Substitutions in a minibinder against a chalcone isomerase domain-containing protein

The binder covered a surface of mixed chemistry on its target, a chalcone isomerase domain-containing protein from Alteromonadaceae. On one side lay a hydrophobic patch of phenylalanines and isoleucines, and on the other a loop and helix rich in charged residues.

Target sequence: MANPVAELKKVGAAKLEIFFFDIYFSTLFSADGNYQENTFPIALKIKYLRDIKSKDLLERTQQEWQKLGYSDEDTQPWLEKLATMWPNINKHDELTLLVQSDGTSEFYLNDEAIGEIQDTKFGRHFLAIWLDKNCSYPKLRKQLIGGE

Starting binder sequence: MSLEELEDAERILLALLRNLKERYRERMRRFRENGSSSEDEYAEREERKDYREEKARLEAAIREVRERMRRQ

The two are predicted to dock like this:
């Protein structure tokens, strides 16, 4: 068993709620408990409150990257890698991204490492879905980075 | 909520509804293939009840989102 956030400190937490449907609860972790852009290690833990198909996770990720203006040429290799590691999610499963100090990324499902991405650009682009100033849910971002 | 936020909400709720329906169909298929006991019948009835309740909640939310989009 692994605990990807054992040496990290909580920065903030937020729940995504869509029209009174709780979708997931998320928590951001960093080395010192403060958020600084492009500073690693950093982890995002997402506890899903609904069953989610891996296909829907992938489609959502692609949509969010497109909204942020990232080209499909840049993101397609990442989506293909994610497709090999992300399973269908059951309610109450936790999917965690750890961006390590060397910039590489590892995903965990609950207590199990399920895959690694060596491209050191991946971590910040994936986290941008929640943390970019132009992200889809600015209130969620504010709570994740330690605002209230 | 902005129109873009409403469109995003609709997309998410529709995905949830689709996933609920797919899971329900698969579970009902398994009941047909395997179930014949009174315990199986009870489990099937409970699954159908849960499905109907969640489906109704999702459909109501989708209608509300769409109504708000029309007011934009």
């Amino acid at each position: 068993m692994a605990n990807p956030v054992a040496e990290l400190k909580k920065v903030g937490a937020a729940k995504l709620e869509i029209f009174f449907f709780d979708i997931y609860f998320s928590t951001l972790f960093s080395a010192d408990g403060n958020y600084q852009e492009n500073t690693f290690p950093i982890a995002l833990k997402i506890k899903y409150l609904r069953d989610i198909k891996s296909k829907d996770l992938l489609e959502r990720t692609q949509q969010e990257w497109q909204k942020l203006g990232y080209s499909d040429e840049d993101t397609q290799p990442w989506l293909e890698k994610l497709a090999t590691m992300w399973p269908n999610i059951n309610k109450h499963d936790e999917l965690t991204l750890l961006v390590q100090s060397d910039g590489t990324s590892e995903f965990y499902l609950n207590d199990e490492a399920i895959g690694e991405i060596q491209d050191t650009k991946f971590g910040r682009h994936f986290l941008a879905i929640w943390l970019d100033k132009n992200c889809s849910y600015p209130k969620l971002r504010k709570q994740l980075i330690g605002g209230e | 909520m902005s129109l873009e936020e409403l469109e995003d909400a609709e997309r998410i709720l529709l995905a949830l509804l689709r996933n609920l329906k797919e899971r329900y169909r698969e579970r009902m298929r398994r009941f047909r293939e395997n179930g014949s006991s009174s315990e199986d019948e009870y489990a099937e009835r409970e699954e159908r009840k849960d499905y109907r309740e969640e489906k109704a909640r999702l459909e109501a939310a989708i209608r509300e989102v769409r109504e708000r989009m029309r007011r934009q």

The binder had 72 residues and made most of its contacts through two helices. The first ran from target Ile18, Phe19 and Phe21 across the charged region around Asp51, Asp56 and Arg60, while the second met target Phe19, Phe21 and Arg50. All structures and outcomes here came from computation, and none was measured. Each round made substitutions in the working design, meaning the best binder so far.

1. Asp8Gln, Glu54Asp and Glu64Leu came together. Binder Asp8 had formed a salt bridge with target Arg60 and a hydrogen bond to Tyr137, Glu54 had paired with target Arg50, and binder Glu64 had rested on target Phe19. Predicted binding was about the same, so the starting design was retained. Gln8 hydrogen-bonded instead to the target's own Glu64, and the other two positions kept their partners. Relief of repulsion between Asp8 and that glutamate may have offset the lost bonds.

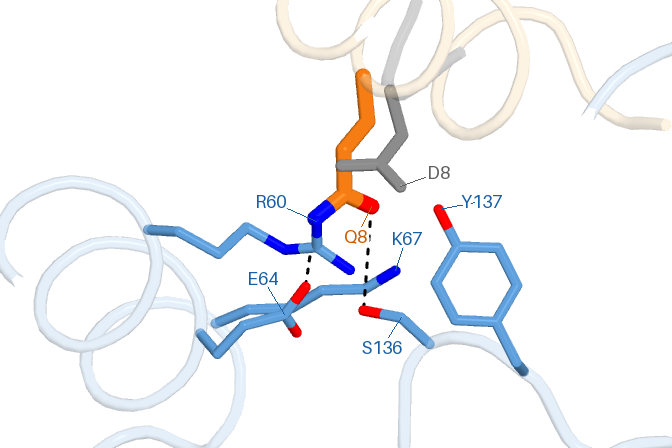
Asp8Gln is shown with the old side chain gray, the new one orange, and target residues, including Arg60, Glu64 and Tyr137, blue. In every panel, a dashed line is a polar contact in that particular model; some don't hold up in repeat predictions, and the text doesn't count them.

2. Leu13Ile, Ala15Gly and Arg68Gly replaced a leucine against target Ile18 and Phe21, an alanine grazing target Asp56, and an arginine lying on target Phe19. Predicted binding was weaker. Ile13 kept both partners, but Phe19 lost contact with binder positions 68 and 6. Reduced cover of that ring and glycine's poor helix propensity were both plausible causes.

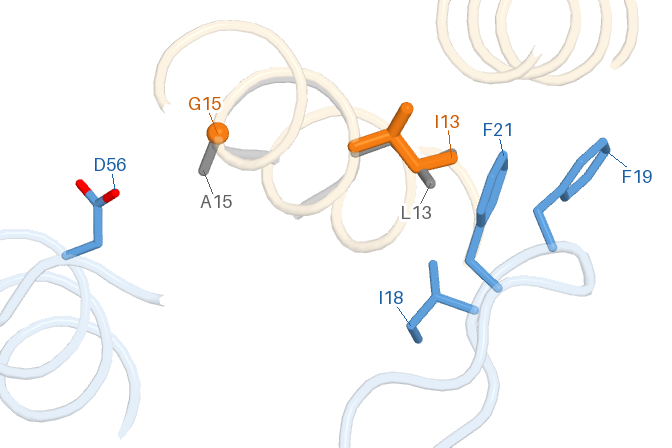
Leu13Ile and Ala15Gly appear beside target Ile18, Phe19, Phe21 and Asp56.

3. This round combined Asp8Glu, Asn19Ser and Val65Ser. Asp8 had bonded to target Arg60 and Tyr137, Asn19 had hydrogen-bonded to target Asp56, and Val65 had touched target Phe19. The result was far weaker predicted binding. The complex could not be modelled reliably, so the new contacts were unknown. A polar serine may have suited Phe19 poorly, but no substitution could be singled out.

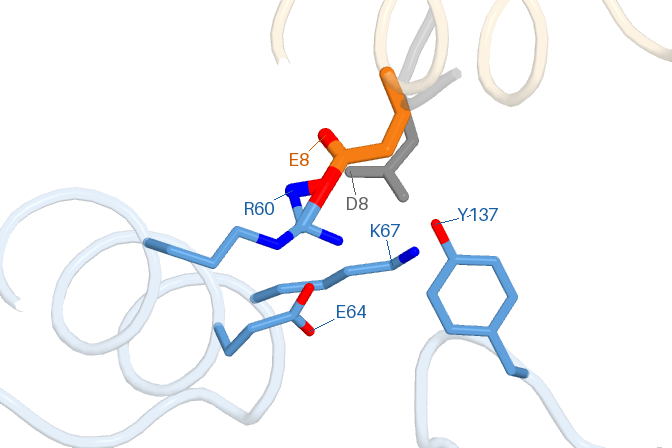
Asp8Glu is drawn with target Arg60, Glu64, Lys67 and Tyr137.

4. Asp8Trp, Arg57Leu and Val65Arg altered the same aspartate, along with residues that had leaned on target Phe21 and Phe19, respectively. Predicted binding became much weaker. The binder's placement was again too uncertain to read contacts from, leaving bulk at position 8 and charge at position 65 as possibilities only.

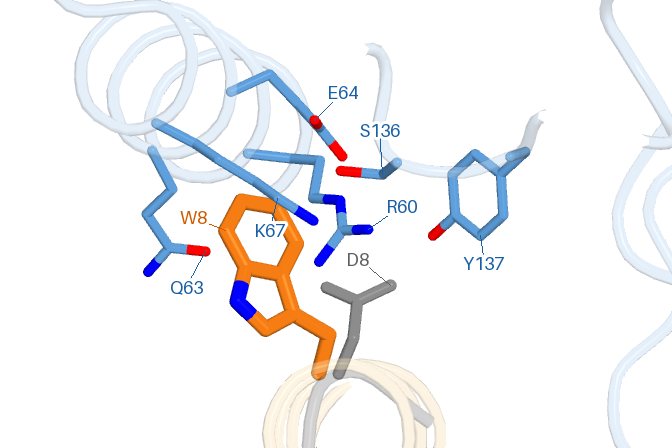
Asp8Trp appears with target residues including Arg60, Gln63 and Tyr137.

5. Ala61Arg alone replaced a small side chain that had sat against target Phe21. It made predicted binding far weaker. The arginine reached both Phe19 and Phe21, so touching more of the target was no guarantee of benefit. A long, charged group probably fitted badly where the helix approached these rings.

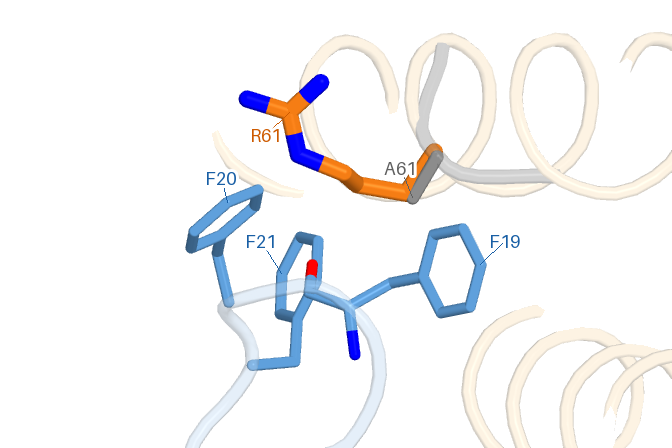
Ala61Arg is shown against target Phe19, Phe20 and Phe21.

6. Arg11Phe, Ala15Leu and Arg23Val all fell on the first helix. Arg11 had lain near the like-charged target Arg60, Ala15 had brushed target Asp56, and Arg23 had formed a salt bridge with target Asp51. Predicted binding was stronger, and this became the working design. Phe11 lay across target Glu59, Arg60 and Gln63, Leu15 met Asp56 more fully, and Val23 still touched Asp51. Binder Arg18 also gained a salt bridge to target Glu59. Charged side chains have carbon stems that nonpolar groups can cover, so better packing and less repulsion probably both helped, though the substitutions shared the credit.

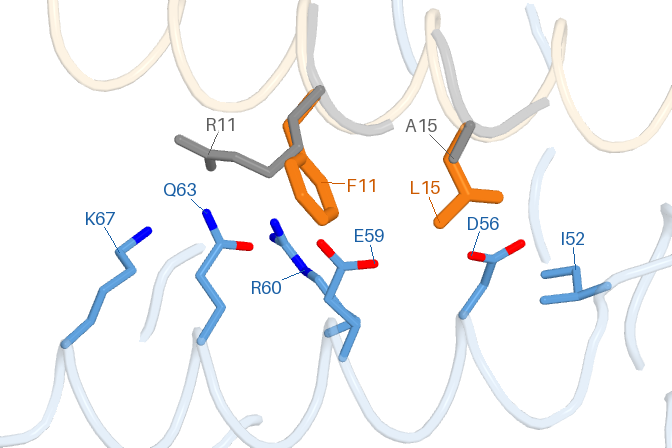
Arg11Phe and Ala15Leu are drawn with target residues including Asp56, Glu59, Arg60 and Gln63.

7. Glu54Asp shortened the acid paired with target Arg50. Predicted binding hardly moved, and the substitution was not kept. Asp54 preserved the salt bridge, suggesting that charge mattered more than reach.

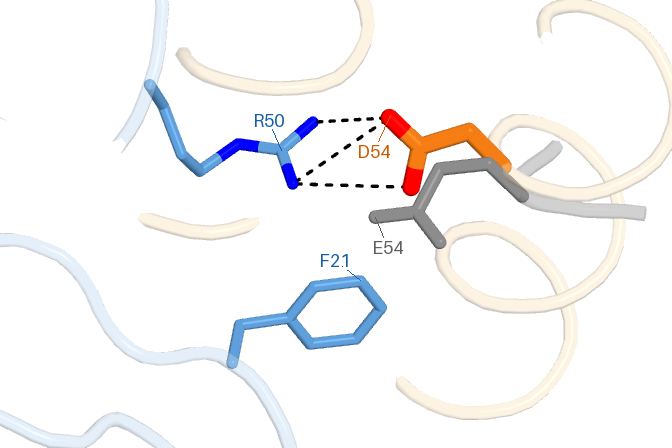
Glu54Asp appears beside target Phe21 and Arg50.

8. Leu13Phe, Leu15Ala and Leu58Ser replaced three leucines. The first had touched target Phe19 and Phe21, the second Asp56, and the third Phe21. Much weaker predicted binding followed. All three positions kept their partners, and Phe13 added target Ile18, but binder Asp8 lost target Tyr137 and binder Leu16 lost target Ile23. The larger ring may have shifted the helix, while the smaller residues probably buried less surface.

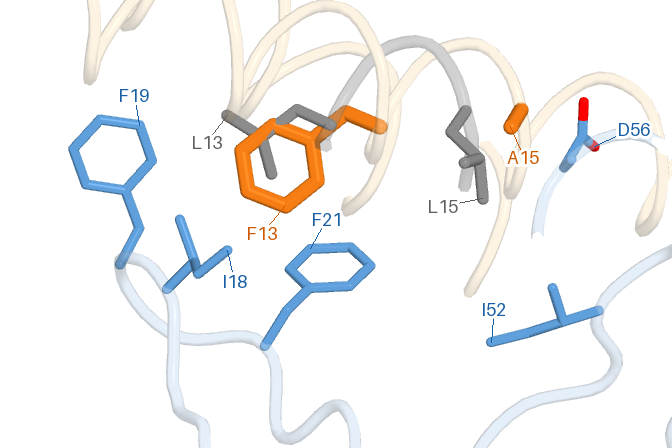
Leu13Phe and Leu15Ala are shown with target Ile18, Phe19, Phe21, Ile52 and Asp56.

9. Arg57Gly removed a side chain that had lain along target Phe21. Binding was predicted to be weaker. Gly57 scarcely reached the ring, suggesting that the arginine had supplied useful packing, although glycine may also have loosened the helix.

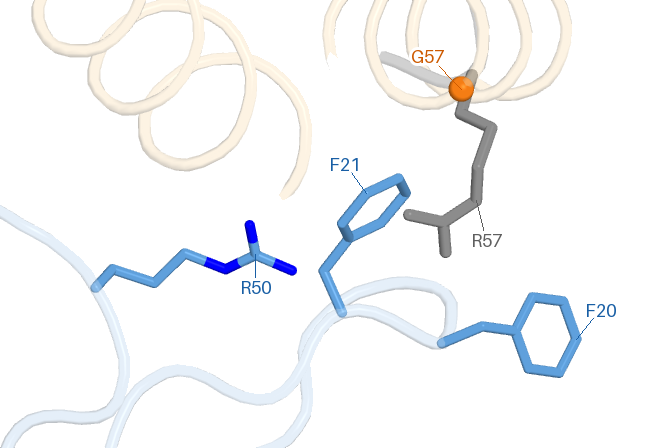
Arg57Gly is drawn near target Phe20, Phe21 and Arg50.

10. Asp8Asn, Arg27Gln and Glu54Pro changed the partner of target Arg60 and Tyr137, a faint contact with target Asp51, and the partner of target Arg50. Predicted binding was far weaker. Asn8 hydrogen-bonded to target Lys67 instead, Gln27 and Pro54 made no lasting contact, and binder Asn19 lost its bonds to target Lys53 and Asp56. Lost salt bridges and a proline within a helix were likely contributors.

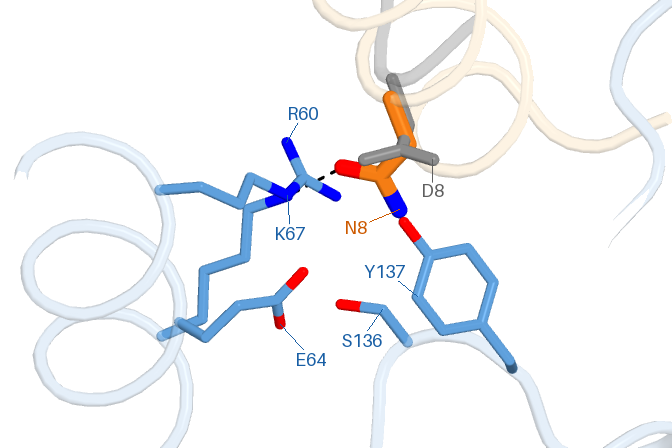
Asp8Asn appears with target residues including Arg60, Lys67 and Tyr137.

11. Glu64Asp trimmed a binder side chain resting on target Phe19. It left predicted binding essentially unchanged, and the working design stood. Asp64 still touched the ring, so the extra length seemed dispensable.

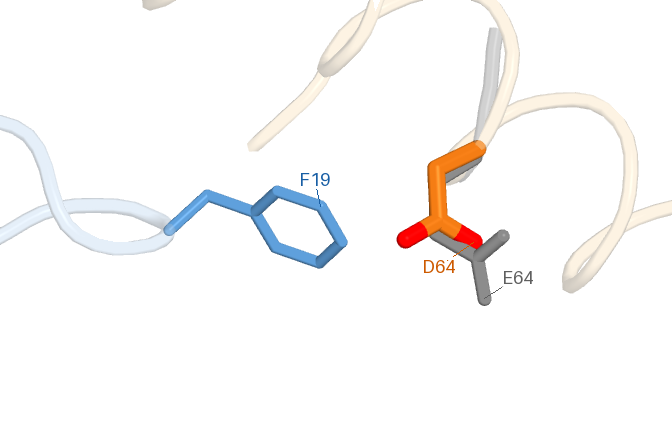
Binder Glu64Asp is shown next to target Phe19.

12. Glu54Asp, Glu64Asp and Arg68Met altered the partner of target Arg50 and two neighbours of target Phe19. No clear change in predicted binding resulted, and none was carried forward. The salt bridge survived and Met68 lay against Phe19, while Asp64 only skimmed it. Methionine plausibly stood in for the carbon stem of arginine.

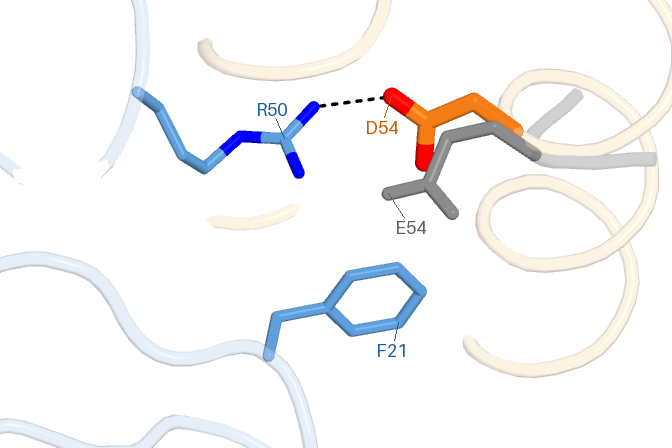
Glu54Asp is drawn with target Phe21 and Arg50.

13. Glu54Arg reversed the charge of the residue bridged to target Arg50. Predicted binding turned much weaker. Two positive groups now faced each other, and binder Asn19 traded its bonds to target Lys53 and Asp56 for one to the Asp51 backbone. Given that aspartate had been tolerated, this pointed to a need for negative charge at position 54.

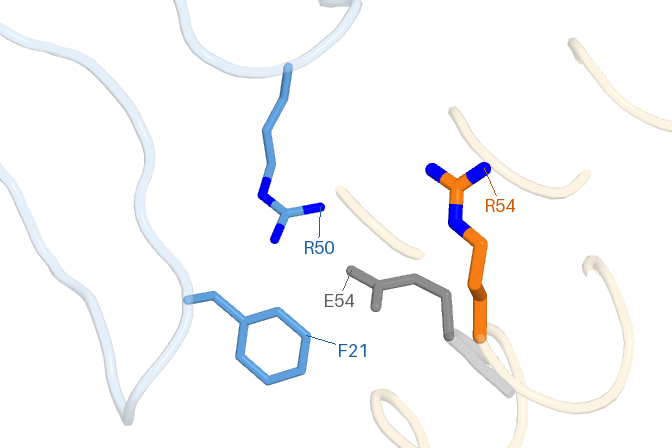
Glu54Arg appears alongside target Phe21 and Arg50.

14. Asn19Ser was tried alone. Asn19 had touched target Ile52 and Lys53 and hydrogen-bonded to Asp56 and the Lys53 backbone. Predicted binding grew stronger, and the serine entered the working design. Ser19 kept both hydrogen bonds, and binder Val23 gained contact with target Lys53, perhaps because the smaller residue let the helix settle closer. The loss in round 3 therefore probably arose from the other substitutions, although the surrounding sequence had since changed.

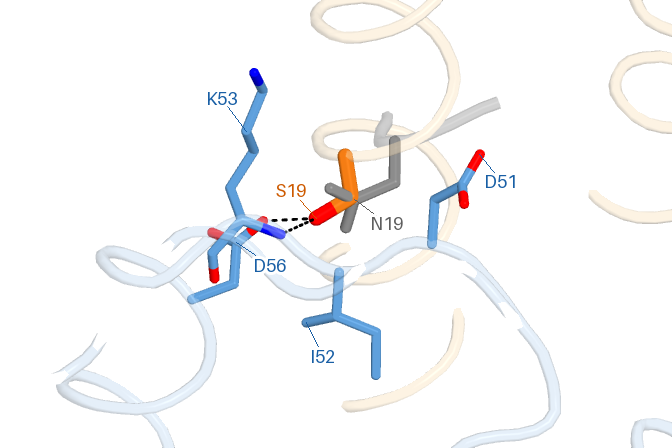
Asn19Ser is shown among target Asp51, Ile52, Lys53 and Asp56.

15. Phe11Leu, Glu22Tyr and Val65Ala were combined. Phe11 had covered target Glu59, Arg60 and Gln63, Glu22 had touched target Lys53 near the like-charged Asp56, and Val65 had met target Phe19. Predicted binding came out weaker. Tyr22 and Ala65 stayed against Lys53 and Phe19, but Leu11 made only a glancing contact with Arg60. Loss of the broad aromatic face was a likely cause, though it was not tested alone.

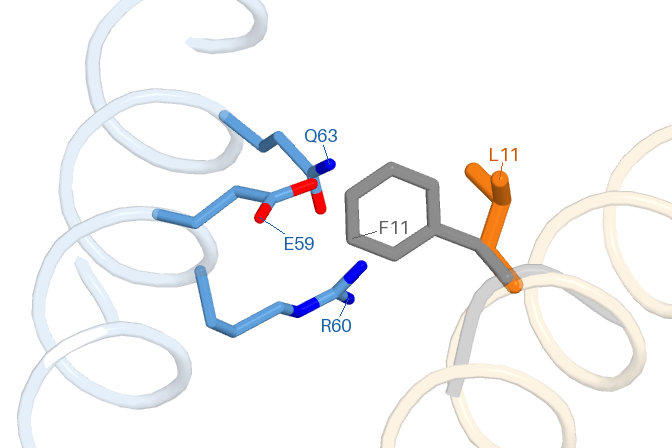
Phe11Leu is drawn against target Glu59, Arg60 and Gln63.

16. Glu22Asp, Asn34Tyr and Val65Ala revisited the neighbours of target Lys53 and Phe19 and changed an asparagine with no regular target contact. Predicted binding was stronger, and all three joined the working design. Asp22 added a salt bridge to target Lys55, while Tyr34 stayed out of the interface. Ala65 still met target Phe19, now joined by binder Leu6 and Ala9. Those gains had also appeared in round 15, making the new salt bridge an attractive but unproven explanation.

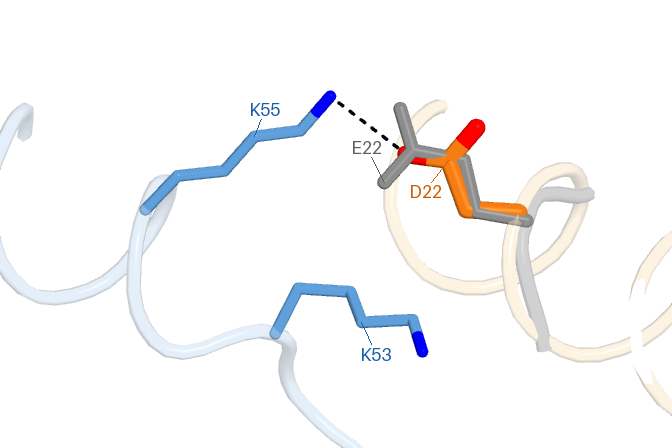
Glu22Asp appears with target Lys53 and Lys55.

17. Glu26Asp, Glu54Asp and Arg71Ala shortened the acids paired with target Lys53 and Arg50 and removed an arginine that had no persistent partner on the target. Predicted binding stayed about level, so the working design was retained. Both salt bridges held, which probably explained the tolerance, and binder Leu16 gained contact with target Ile52.

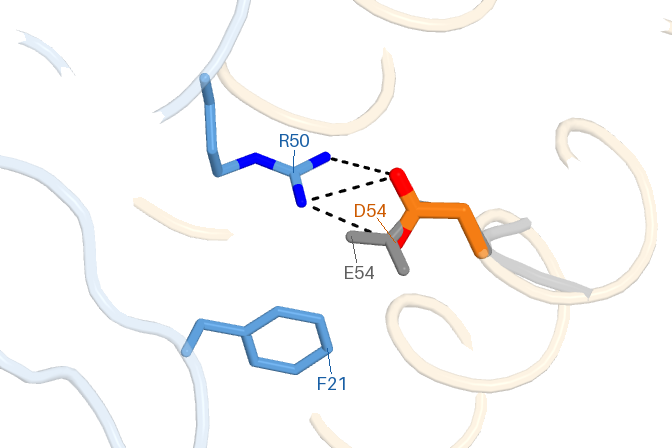
Glu54Asp is shown near target Phe21 and Arg50.

The best design overall came from round 16 and carried Arg11Phe, Ala15Leu, Asn19Ser, Glu22Asp, Arg23Val, Asn34Tyr and Val65Ala. Its interface was modelled with confidence, and its predicted binding was far stronger than that of the starting design.

Final binder sequence: MSLEELEDAEFILLLLLRSLKDVYRERMRRFREYGSSSEDEYAEREERKDYREEKARLEAAIREARERMRRQ

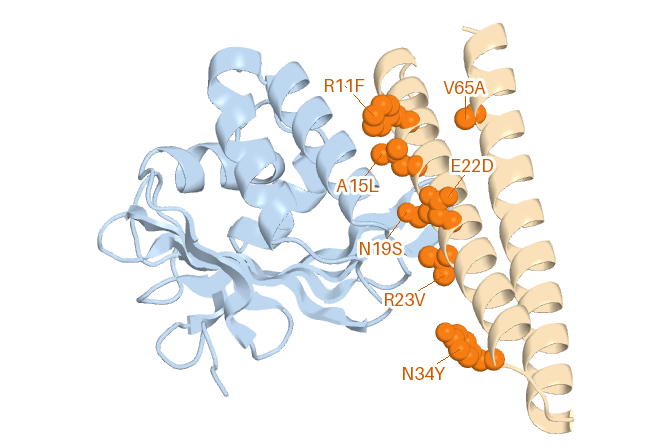
The whole final complex is shown with the target pale blue, the binder pale orange, and side chains that differ from the start as orange spheres.

Over target Ile18, Phe19 and Phe21, the predictions favored nonpolar cover from binder Ile12, Leu13 and Leu58, a small residue at 61, alanine or valine at 65, and long side chains at 57 and 68. Along the charged region, they favored an aromatic ring at binder position 11 together with leucine at 15, a small hydrogen-bonding serine at 19, and probably aspartate at 22 to reach target Lys55. Either acid served at position 54, opposite target Arg50.

The predictions most clearly disfavored arginine at 54 or 61 and glycine at 57. On the less direct evidence of combined substitutions, they also argued against other helical glycines or prolines, polar residues at 58 or 65, and most of the replacements tried for Asp8.